The surface this binder covers is a patch of translation initiation factor IF-3 from Mesomycoplasma, where a helix lies beside β-strands and their loops. The binder is a nanobody. Structures and effects on binding all come from a prediction model, so they are presumably reasonable guesses, not measurements.

Target: MNPKSLFQKKPSQEHQINENISFPNIFLVGSDNEKIGKMPTKEAIQMAKSNGLDLVLISIKEVKTKDNQVQKVPIAKILDYGKFRYDIKKRKRKKKKSNLLPTIAKFVSALI

Starting nanobody: EVQLVESGGGLVQAGGSLRLSCVASGITLSKRAFAWYRQPPGNERDWVATIFGNLAAMADSVKGRFTVSRDNAKNTLYLQMNSLEPEDTATYYCWDFKDEIWGQGTLVTVSS

Folding the sequences together gives this model.
Amino acid sequence: MNPKSLFQKKPSQEHQINENISFPNIFLVGSDNEKIGKMPTKEAIQMAKSNGLDLVLISIKEVKTKDNQVQKVPIAKILDYGKFRYDIKKRKRKKKKSNLLPTIAKFVSALI
Amino acid sequence: EVQLVESGGGLVQAGGSLRLSCVASGITLSKRAFAWYRQPPGNERDWVATIFGNLAAMADSVKGRFTVSRDNAKNTLYLQMNSLEPEDTATYYCWDFKDEIWGQGTLVTVSS
């Protein structure tokens, strides 16, 4: 490794993927945002890897349980992460005319 | 409404094969994720396999020996178990991630 890391780019805003996801369980959604269900993260990673894909944490939603406690629900998709980042960059260019981030959050909220 | 009924368990000698069935009613298989779990005597339930659409994954302990499949005409999931070992002795359960429903289980006993 180059000890002069002054030019080394630190990741600024990257999604947690695969083993970097810090939750033991995730709520999996499909490509059309259909609800699949709560699944152990290890199982979801194995499903993604077995198919040449990645498990990607999309968002974390807070919901009330029956006991009125707030629970964090990590929302994840199985997808090609490289293509996903490309698609986000393409929508950010379009977003100079519209807002992409609220739209994504709205879709995820509707799935929960 | 949603029911899962496992069958096909029994006594088999080590090295043998067995196919388990999980008949689902009240749902369409192609739009859901399902899993096989197993509970060895005196232990917790362990994940075995998951299937969702064209995606499938197997636990490392059963890779290469077990396969998961479905028959849409019979609304049935299958777990094909080959090269069975005494450590595979367990009650096997089918699980529907969306409705969080277990079947009653089917006992598999592998003798040496």
């Amino acid at each position: 490794m180059n000890p002069k890391s002054l030019f080394q780019k630190k990741p600024s805003q990257e999604h947690q993927i695969n083993e970097n996801i810090s939750f033991p369980n995730i709520f999996l959604v499909g490509s059309d945002n259909e609800k699949i269900g709560k699944m152990p993260t290890k199982e979801a990673i194995q499903m993604a890897k077995s198919n040449g894909l990645d498990l990607v944490l999309i968002s974390i939603k807070e919901v009330k349980t029956k006991d009125n406690q707030v629970q964090k629900v990590p929302i994840a998709k199985i997808l090609d992460y490289g293509k996903f980042r490309y698609d986000i960059k393409k929508r950010k260019r379009k977003k100079k005319k519209s807002n992409l981030l609220p739209t994504i959050a709205k879709f995820v909220s509707a799935l929960i | 409404e949603v029911q899962l009924v496992e069958s096909g368990g029994g006594l088999v000698q080590a090295g043998g094969s067995l196919r388990l069935s999980c008949v689902a009613s009240g749902i369409t298989l192609s739009k859901r994720a399902f899993a096989w779990y197993r509970q060895p005597p005196g232990n917790e339930r362990d994940w075995v396999a998951t299937i969702f659409g064209n995606l499938a994954a197997m636990a490392d302990s059963v890779k290469g020996r077990f396969t998961v499949s479905r028959d849409n005409a019979k609304n049935t999931l299958y777990l094909q178990m080959n090269s069975l070992e005494p450590e595979d002795t367990a009650t096997y359960y089918c699980w529907d991630f969306k409705d969080e429903i277990w079947g009653q289980g089917t006992l598999v006993t592998v003798s040496s």

Residues are numbered sequentially along each chain, not by an antibody scheme. Each candidate mutates the working design, the best nanobody so far, and is compared with it.

## Candidate 1

Problem: What does E100->Q, in CDR3, do to the starting nanobody?

Solution: It is predicted to be harmless, but no help, and is not kept. Neither version settles into a reliable pose on the target, so no contact shows what removing the negative charge does.

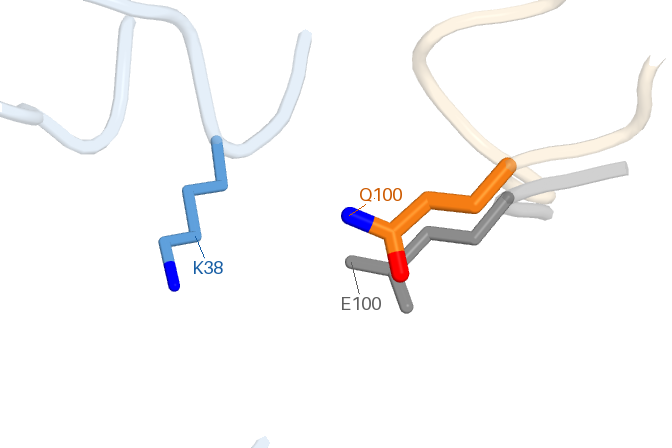
E100->Q near target K38, with the old side chain gray, the new one orange and target residues blue. Here and below, any dashes link polar atoms that lie close in one sampled model; the text counts only contacts that most of the models share.

## Candidate 2

Problem: How do L55->T in CDR2 and K98->V in CDR3 fare together?

Solution: The candidate is a poorer predicted binder and is dropped. Both new side chains are shorter and β-branched, but the pose remains uncertain and neither can be blamed individually.

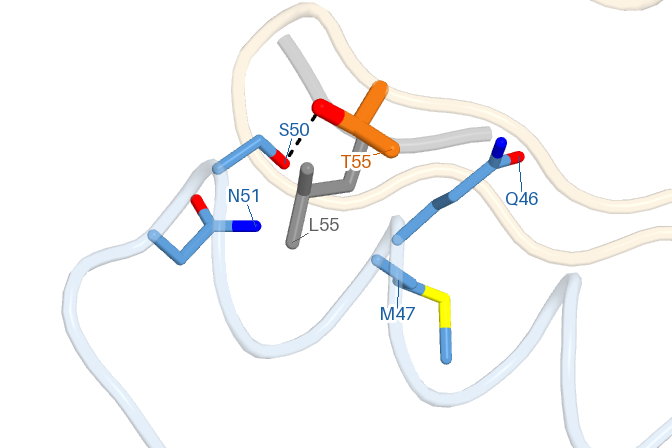
L55->T with target Q46, M47, S50 and N51, the old binder overlaid on the new pose.

## Candidate 3

Problem: What follows from T50->V and A57->D, both in CDR2?

Solution: The pair is predicted to be harmful, so the starting nanobody stays. One mutation removes a hydroxyl and the other adds a charge. Without a dependable pose, contacts cannot explain the loss.

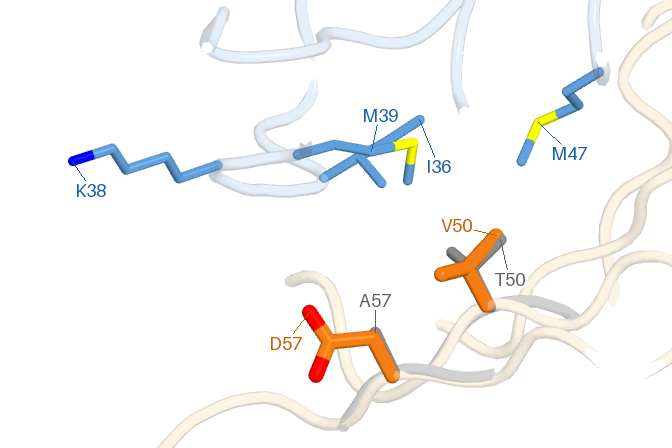
T50->V and A57->D with target I36, K38, M39 and M47, the old binder overlaid on the new pose.

## Candidate 4

Problem: What if F52->L and L55->F exchange two CDR2 side chains?

Solution: Predicted binding is about the same, and the swap is not kept. Both positions stay hydrophobic, and the nanobody still finds no clear placement.

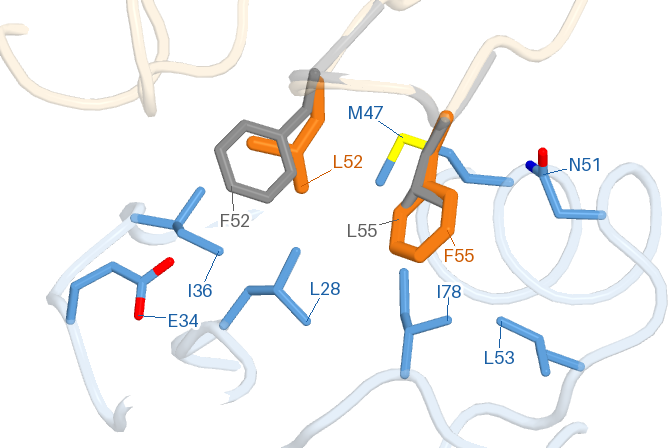
F52->L and L55->F among target L28, I36, M47, N51, L53 and I78.

## Candidate 5

Problem: How does K98->L, in CDR3, fare?

Solution: It gives a better predicted binder, which becomes the working design. A credible pose now appears, with binder L98 packing against target I36 and forming a backbone-to-backbone hydrogen bond with it. Leucine plausibly suits this hydrophobic strand residue better than charged lysine does.

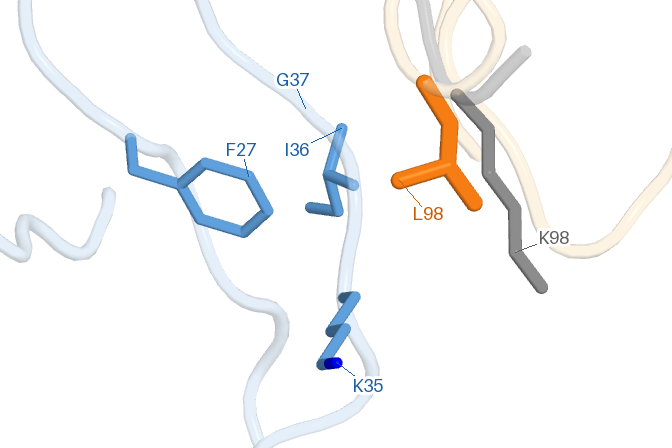
K98->L beside target F27, K35, I36 and G37.

## Candidate 6

Problem: What does A56->S do in CDR2?

Solution: The mutation is predicted to be harmless, though it is not kept here. Alanine and serine make the same backbone hydrogen bond to target N51, which needs no hydroxyl. Binder L98 also picks up contact with target K35, to no evident benefit.

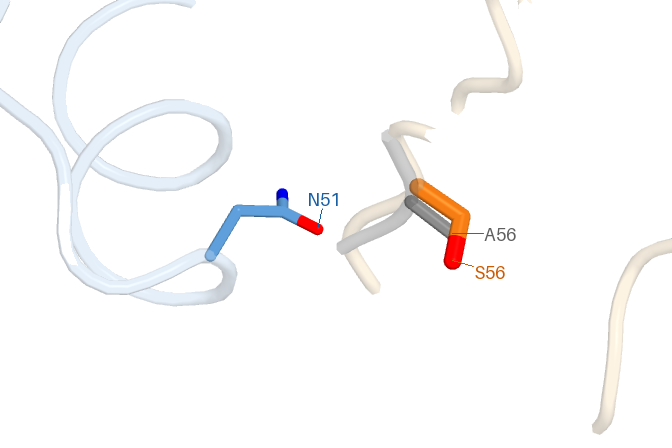
A56->S beside target N51.

## Candidate 7

Problem: What happens with A33->D, in CDR1?

Solution: This is a far poorer predicted binder and is discarded. Binder A33 only grazes target I36 and M39, yet with aspartate the pose becomes unreliable. A larger, charged group is probably hard to accommodate against these hydrophobic residues.

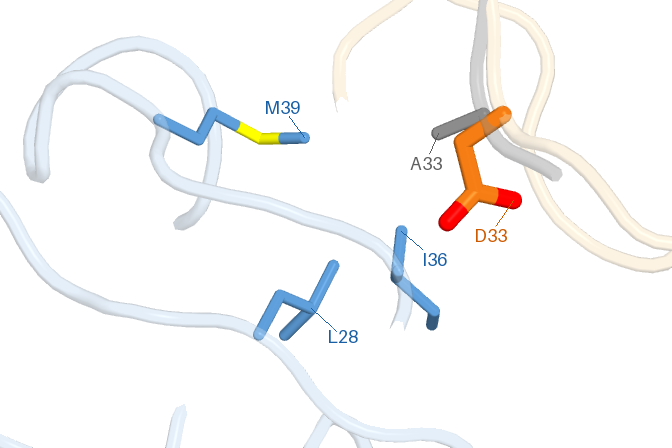
A33->D with target L28, I36 and M39, the variant overlaid on the earlier design's pose.

## Candidate 8

Problem: How does CDR2 respond to T50->N with L55->V?

Solution: Together they are predicted to be harmful, and both are dropped. Binder T50 packs on M47 of the target helix, while binder L55 reaches target N51, L53 and I78. After the mutations, no pose is trustworthy. Asparagine's polarity or valine's shorter reach could be responsible, or both.

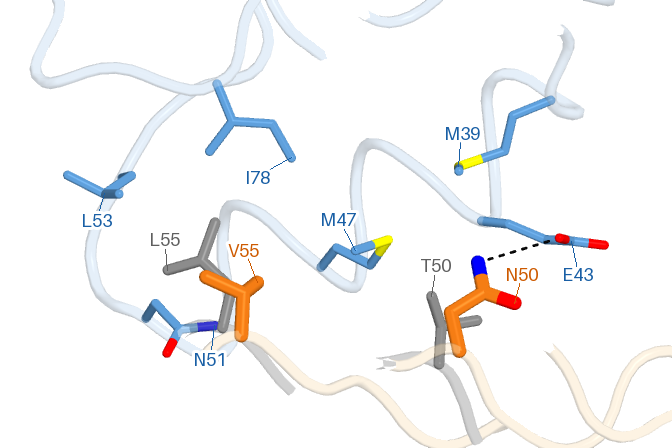
T50->N and L55->V among target M39, E43, M47, N51, L53 and I78.

## Candidate 9

Problem: What is the effect of F34->L, in CDR1?

Solution: It is predicted to be helpful and joins the working design. Neither side chain touches the target consistently, although binder L98 gains packing on target K35. Candidate 6 gains that contact without improving, so contacts do not explain this result. An indirect effect within the nanobody is possible.

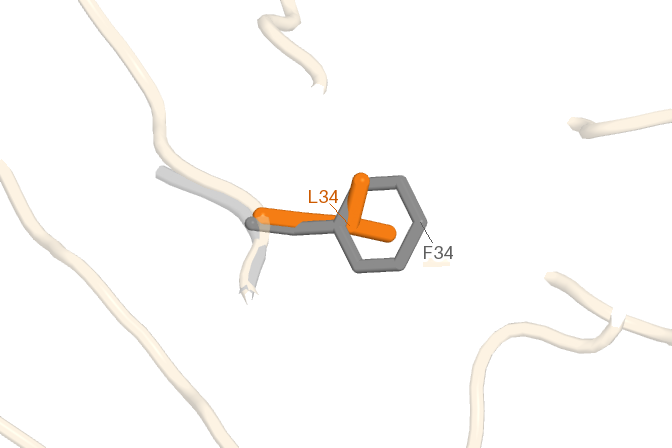
F34->L, with no target residue close enough to be drawn.

## Candidate 10

Problem: What comes of A33->I in CDR1 with L98->F in CDR3?

Solution: The result is a much poorer predicted binder, which is set aside. Binder A33 lightly touches target I36 and M39, and binder L98 packs on target K35 and I36, with a backbone hydrogen bond to the latter. With both enlarged, the pose is no longer credible. Crowding around target I36 is plausible, but either mutation could cause it.

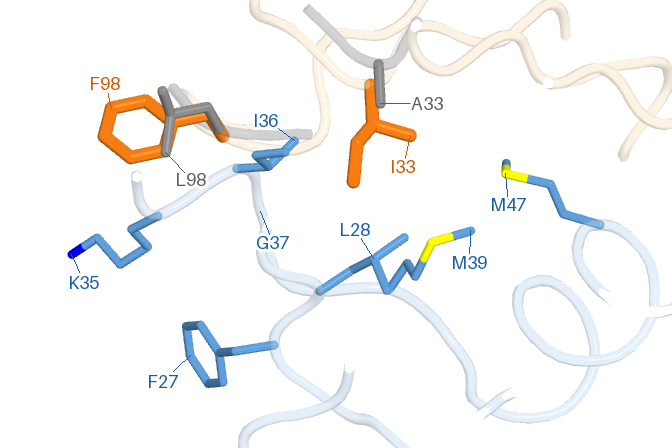
A33->I and L98->F among target F27, L28, K35, I36, G37 and M39.

## Candidate 11

Problem: How does G53->R, in CDR2, compare?

Solution: It is predicted to be neutral and is not adopted. Glycine has no lasting target contact, whereas arginine forms a salt bridge with target E34. Binder L55 meanwhile shifts from target M47 to target L53. The salt bridge may barely repay the cost of pulling two charges from water.

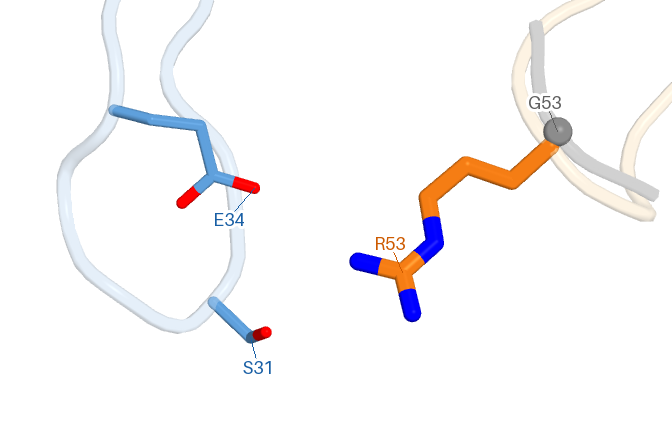
G53->R near target S31 and E34.

## Candidate 12

Problem: What does I51->W change in CDR2?

Solution: Predicted binding hardly moves, so isoleucine stays. It brushes target M47, while tryptophan makes no consistent target contact. Elsewhere, binder W47 gains packing on target M47 and binder F52 on target I78. However, binder L55 leaves target M47, and binder M58 loses its backbone hydrogen bond to target Q46. These changes may cancel.

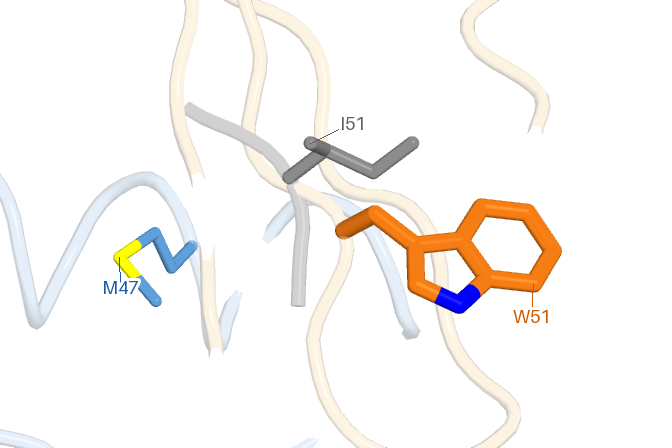
I51->W near target M47.

## Candidate 13

Problem: How does F97->W, in CDR3, turn out?

Solution: It makes a poorer predicted binder and is not kept. Phenylalanine packs on target M39, and tryptophan touches both M39 and P40. The added contact does not explain the loss, though the larger ring may fit awkwardly against this strand.

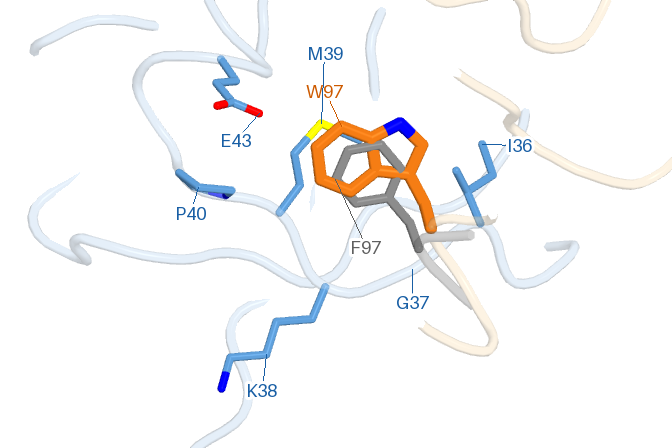
F97->W beside target G37, K38, M39 and P40.

## Candidate 14

Problem: What results from F52->I, in CDR2?

Solution: The mutation is predicted to be helpful and is carried forward. Phenylalanine packs on target I36, while isoleucine touches both I36 on the strand and M47 on the helix. Binder L55 moves from target M47 to target L53. Isoleucine's compact, branched shape seems to fit between strand and helix. Leucine here brings no gain in candidate 4, but comes with another mutation on an earlier design.

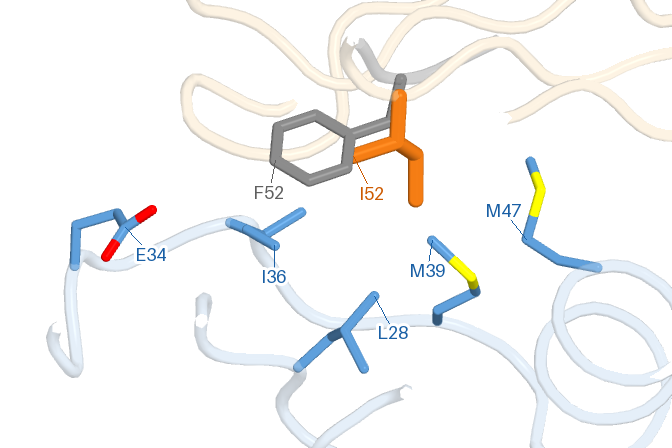
F52->I among target L28, I36, M39 and M47.

## Candidate 15

Problem: What do A56->S in CDR2 and F97->V in CDR3 do together?

Solution: They yield a better predicted binder, and both enter the working design. Binder S56 retains the backbone hydrogen bond to target N51. Binder V97 packs on target G37, where phenylalanine leaned on target M39. Glycine has no side chain, which may let a small hydrophobic group sit close to the strand. Since A56->S alone is neutral in candidate 6, valine is the likelier cause, though it is not tested alone.

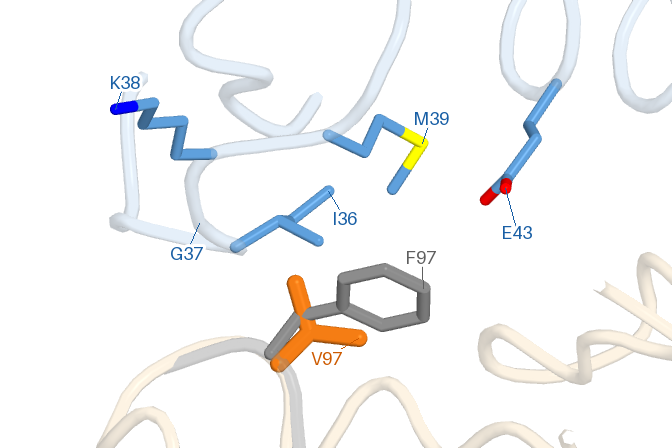
F97->V beside target I36, G37, K38 and M39.

## Candidate 16

Problem: What is the outcome of L55->Y, in CDR2?

Solution: It is predicted to be harmful, so leucine remains. Both side chains pack on target N51 and L53, leaving the loss unexplained by contacts. Tyrosine's length or hydroxyl may suit this partly hydrophobic spot poorly, since phenylalanine, alongside F52->L, is tolerated in candidate 4.

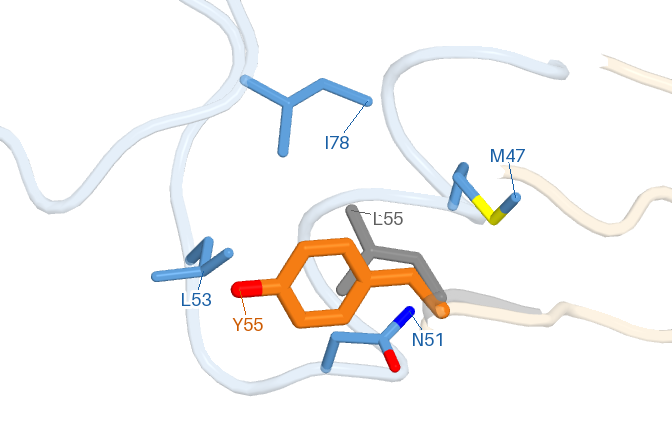
L55->Y among target M47, N51, L53 and I78.

## Candidate 17

Problem: How does V97->S, in CDR3, fare?

Solution: The candidate is a far poorer predicted binder, and valine stays. Serine still touches target G37, and binder L98 gains packing on target K35 and G37. Yet target Q46, on the helix, loses its packing with binder A57 and its hydrogen bonds with binder M58 and D60. Valine's hydrophobic bulk may help hold the nanobody at an angle that engages both strand and helix.

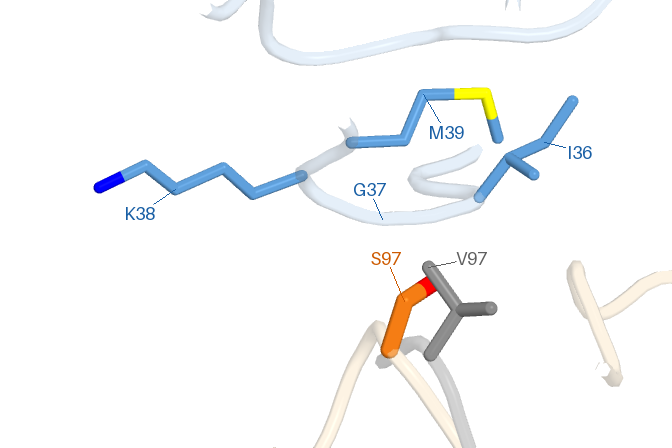
V97->S beside target I36, G37, K38 and M39.

## Candidate 18

Problem: What does S56->F do in CDR2?

Solution: It is predicted to be harmless, without a gain, and is not kept. The backbone hydrogen bond to target N51 persists, as it does with alanine and serine, so the side chain appears to matter little.

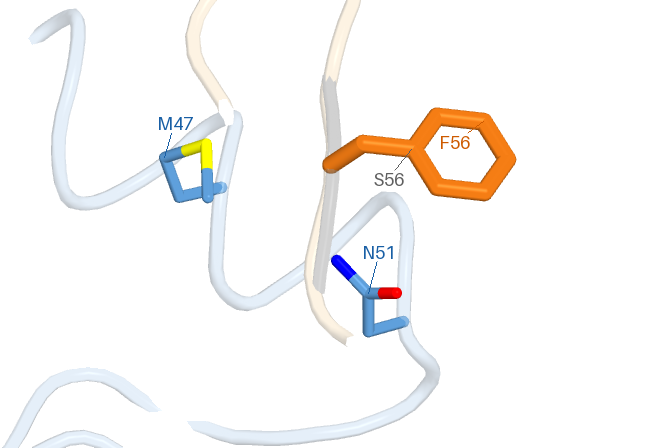
S56->F near target M47 and N51.

## What the target favors

The best design is candidate 15, which carries F34->L, F52->I, A56->S, F97->V and K98->L. It is a far better predicted binder than the starting nanobody, though confidence in its modelled interface is only moderate.

Final nanobody: EVQLVESGGGLVQAGGSLRLSCVASGITLSKRALAWYRQPPGNERDWVATIIGNLSAMADSVKGRFTVSRDNAKNTLYLQMNSLEPEDTATYYCWDVLDEIWGQGTLVTVSS

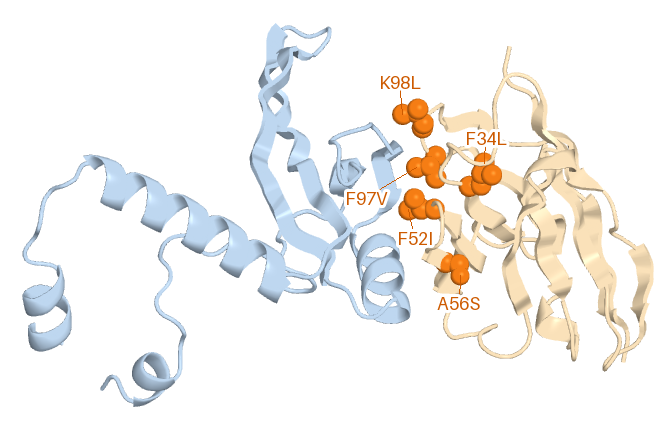
The whole final complex, with the target pale blue, the binder pale orange and side chains that differ from the start as orange spheres.

The predictions favor moderately sized aliphatic side chains against the target's strand and the hydrophobic surface beside it. Binder L98 rests on target I36, binder V97 on target G37, and binder I52 spans target I36 and M47. Binder L55 covers target N51 and L53. Leucine at binder position 34 also helps, without touching the target.

Along the helix, the model combines packing with hydrogen bonds. Binder T50 and A57 pack on target M47, and binder A57 also touches target Q46. Framework W47 of the binder lies against target E43 and Q46. Hydrogen bonds join binder Y37 to target E43, binder D60 and the M58 backbone to target Q46, and the binder S56 backbone to target N51. Binder position 56 tolerates small and large side chains, while the framework contacts are not tested by mutation.

In the binder, the predictions argue against aspartate at 33, tyrosine at 55, lysine at 98, and either tryptophan or serine at 97. Enlarging 33 and 98 together also fares badly, as do both pairs that replace T50. They favor a close hydrophobic fit that preserves the hydrogen bonds to the helix over simply adding bulk or a salt bridge.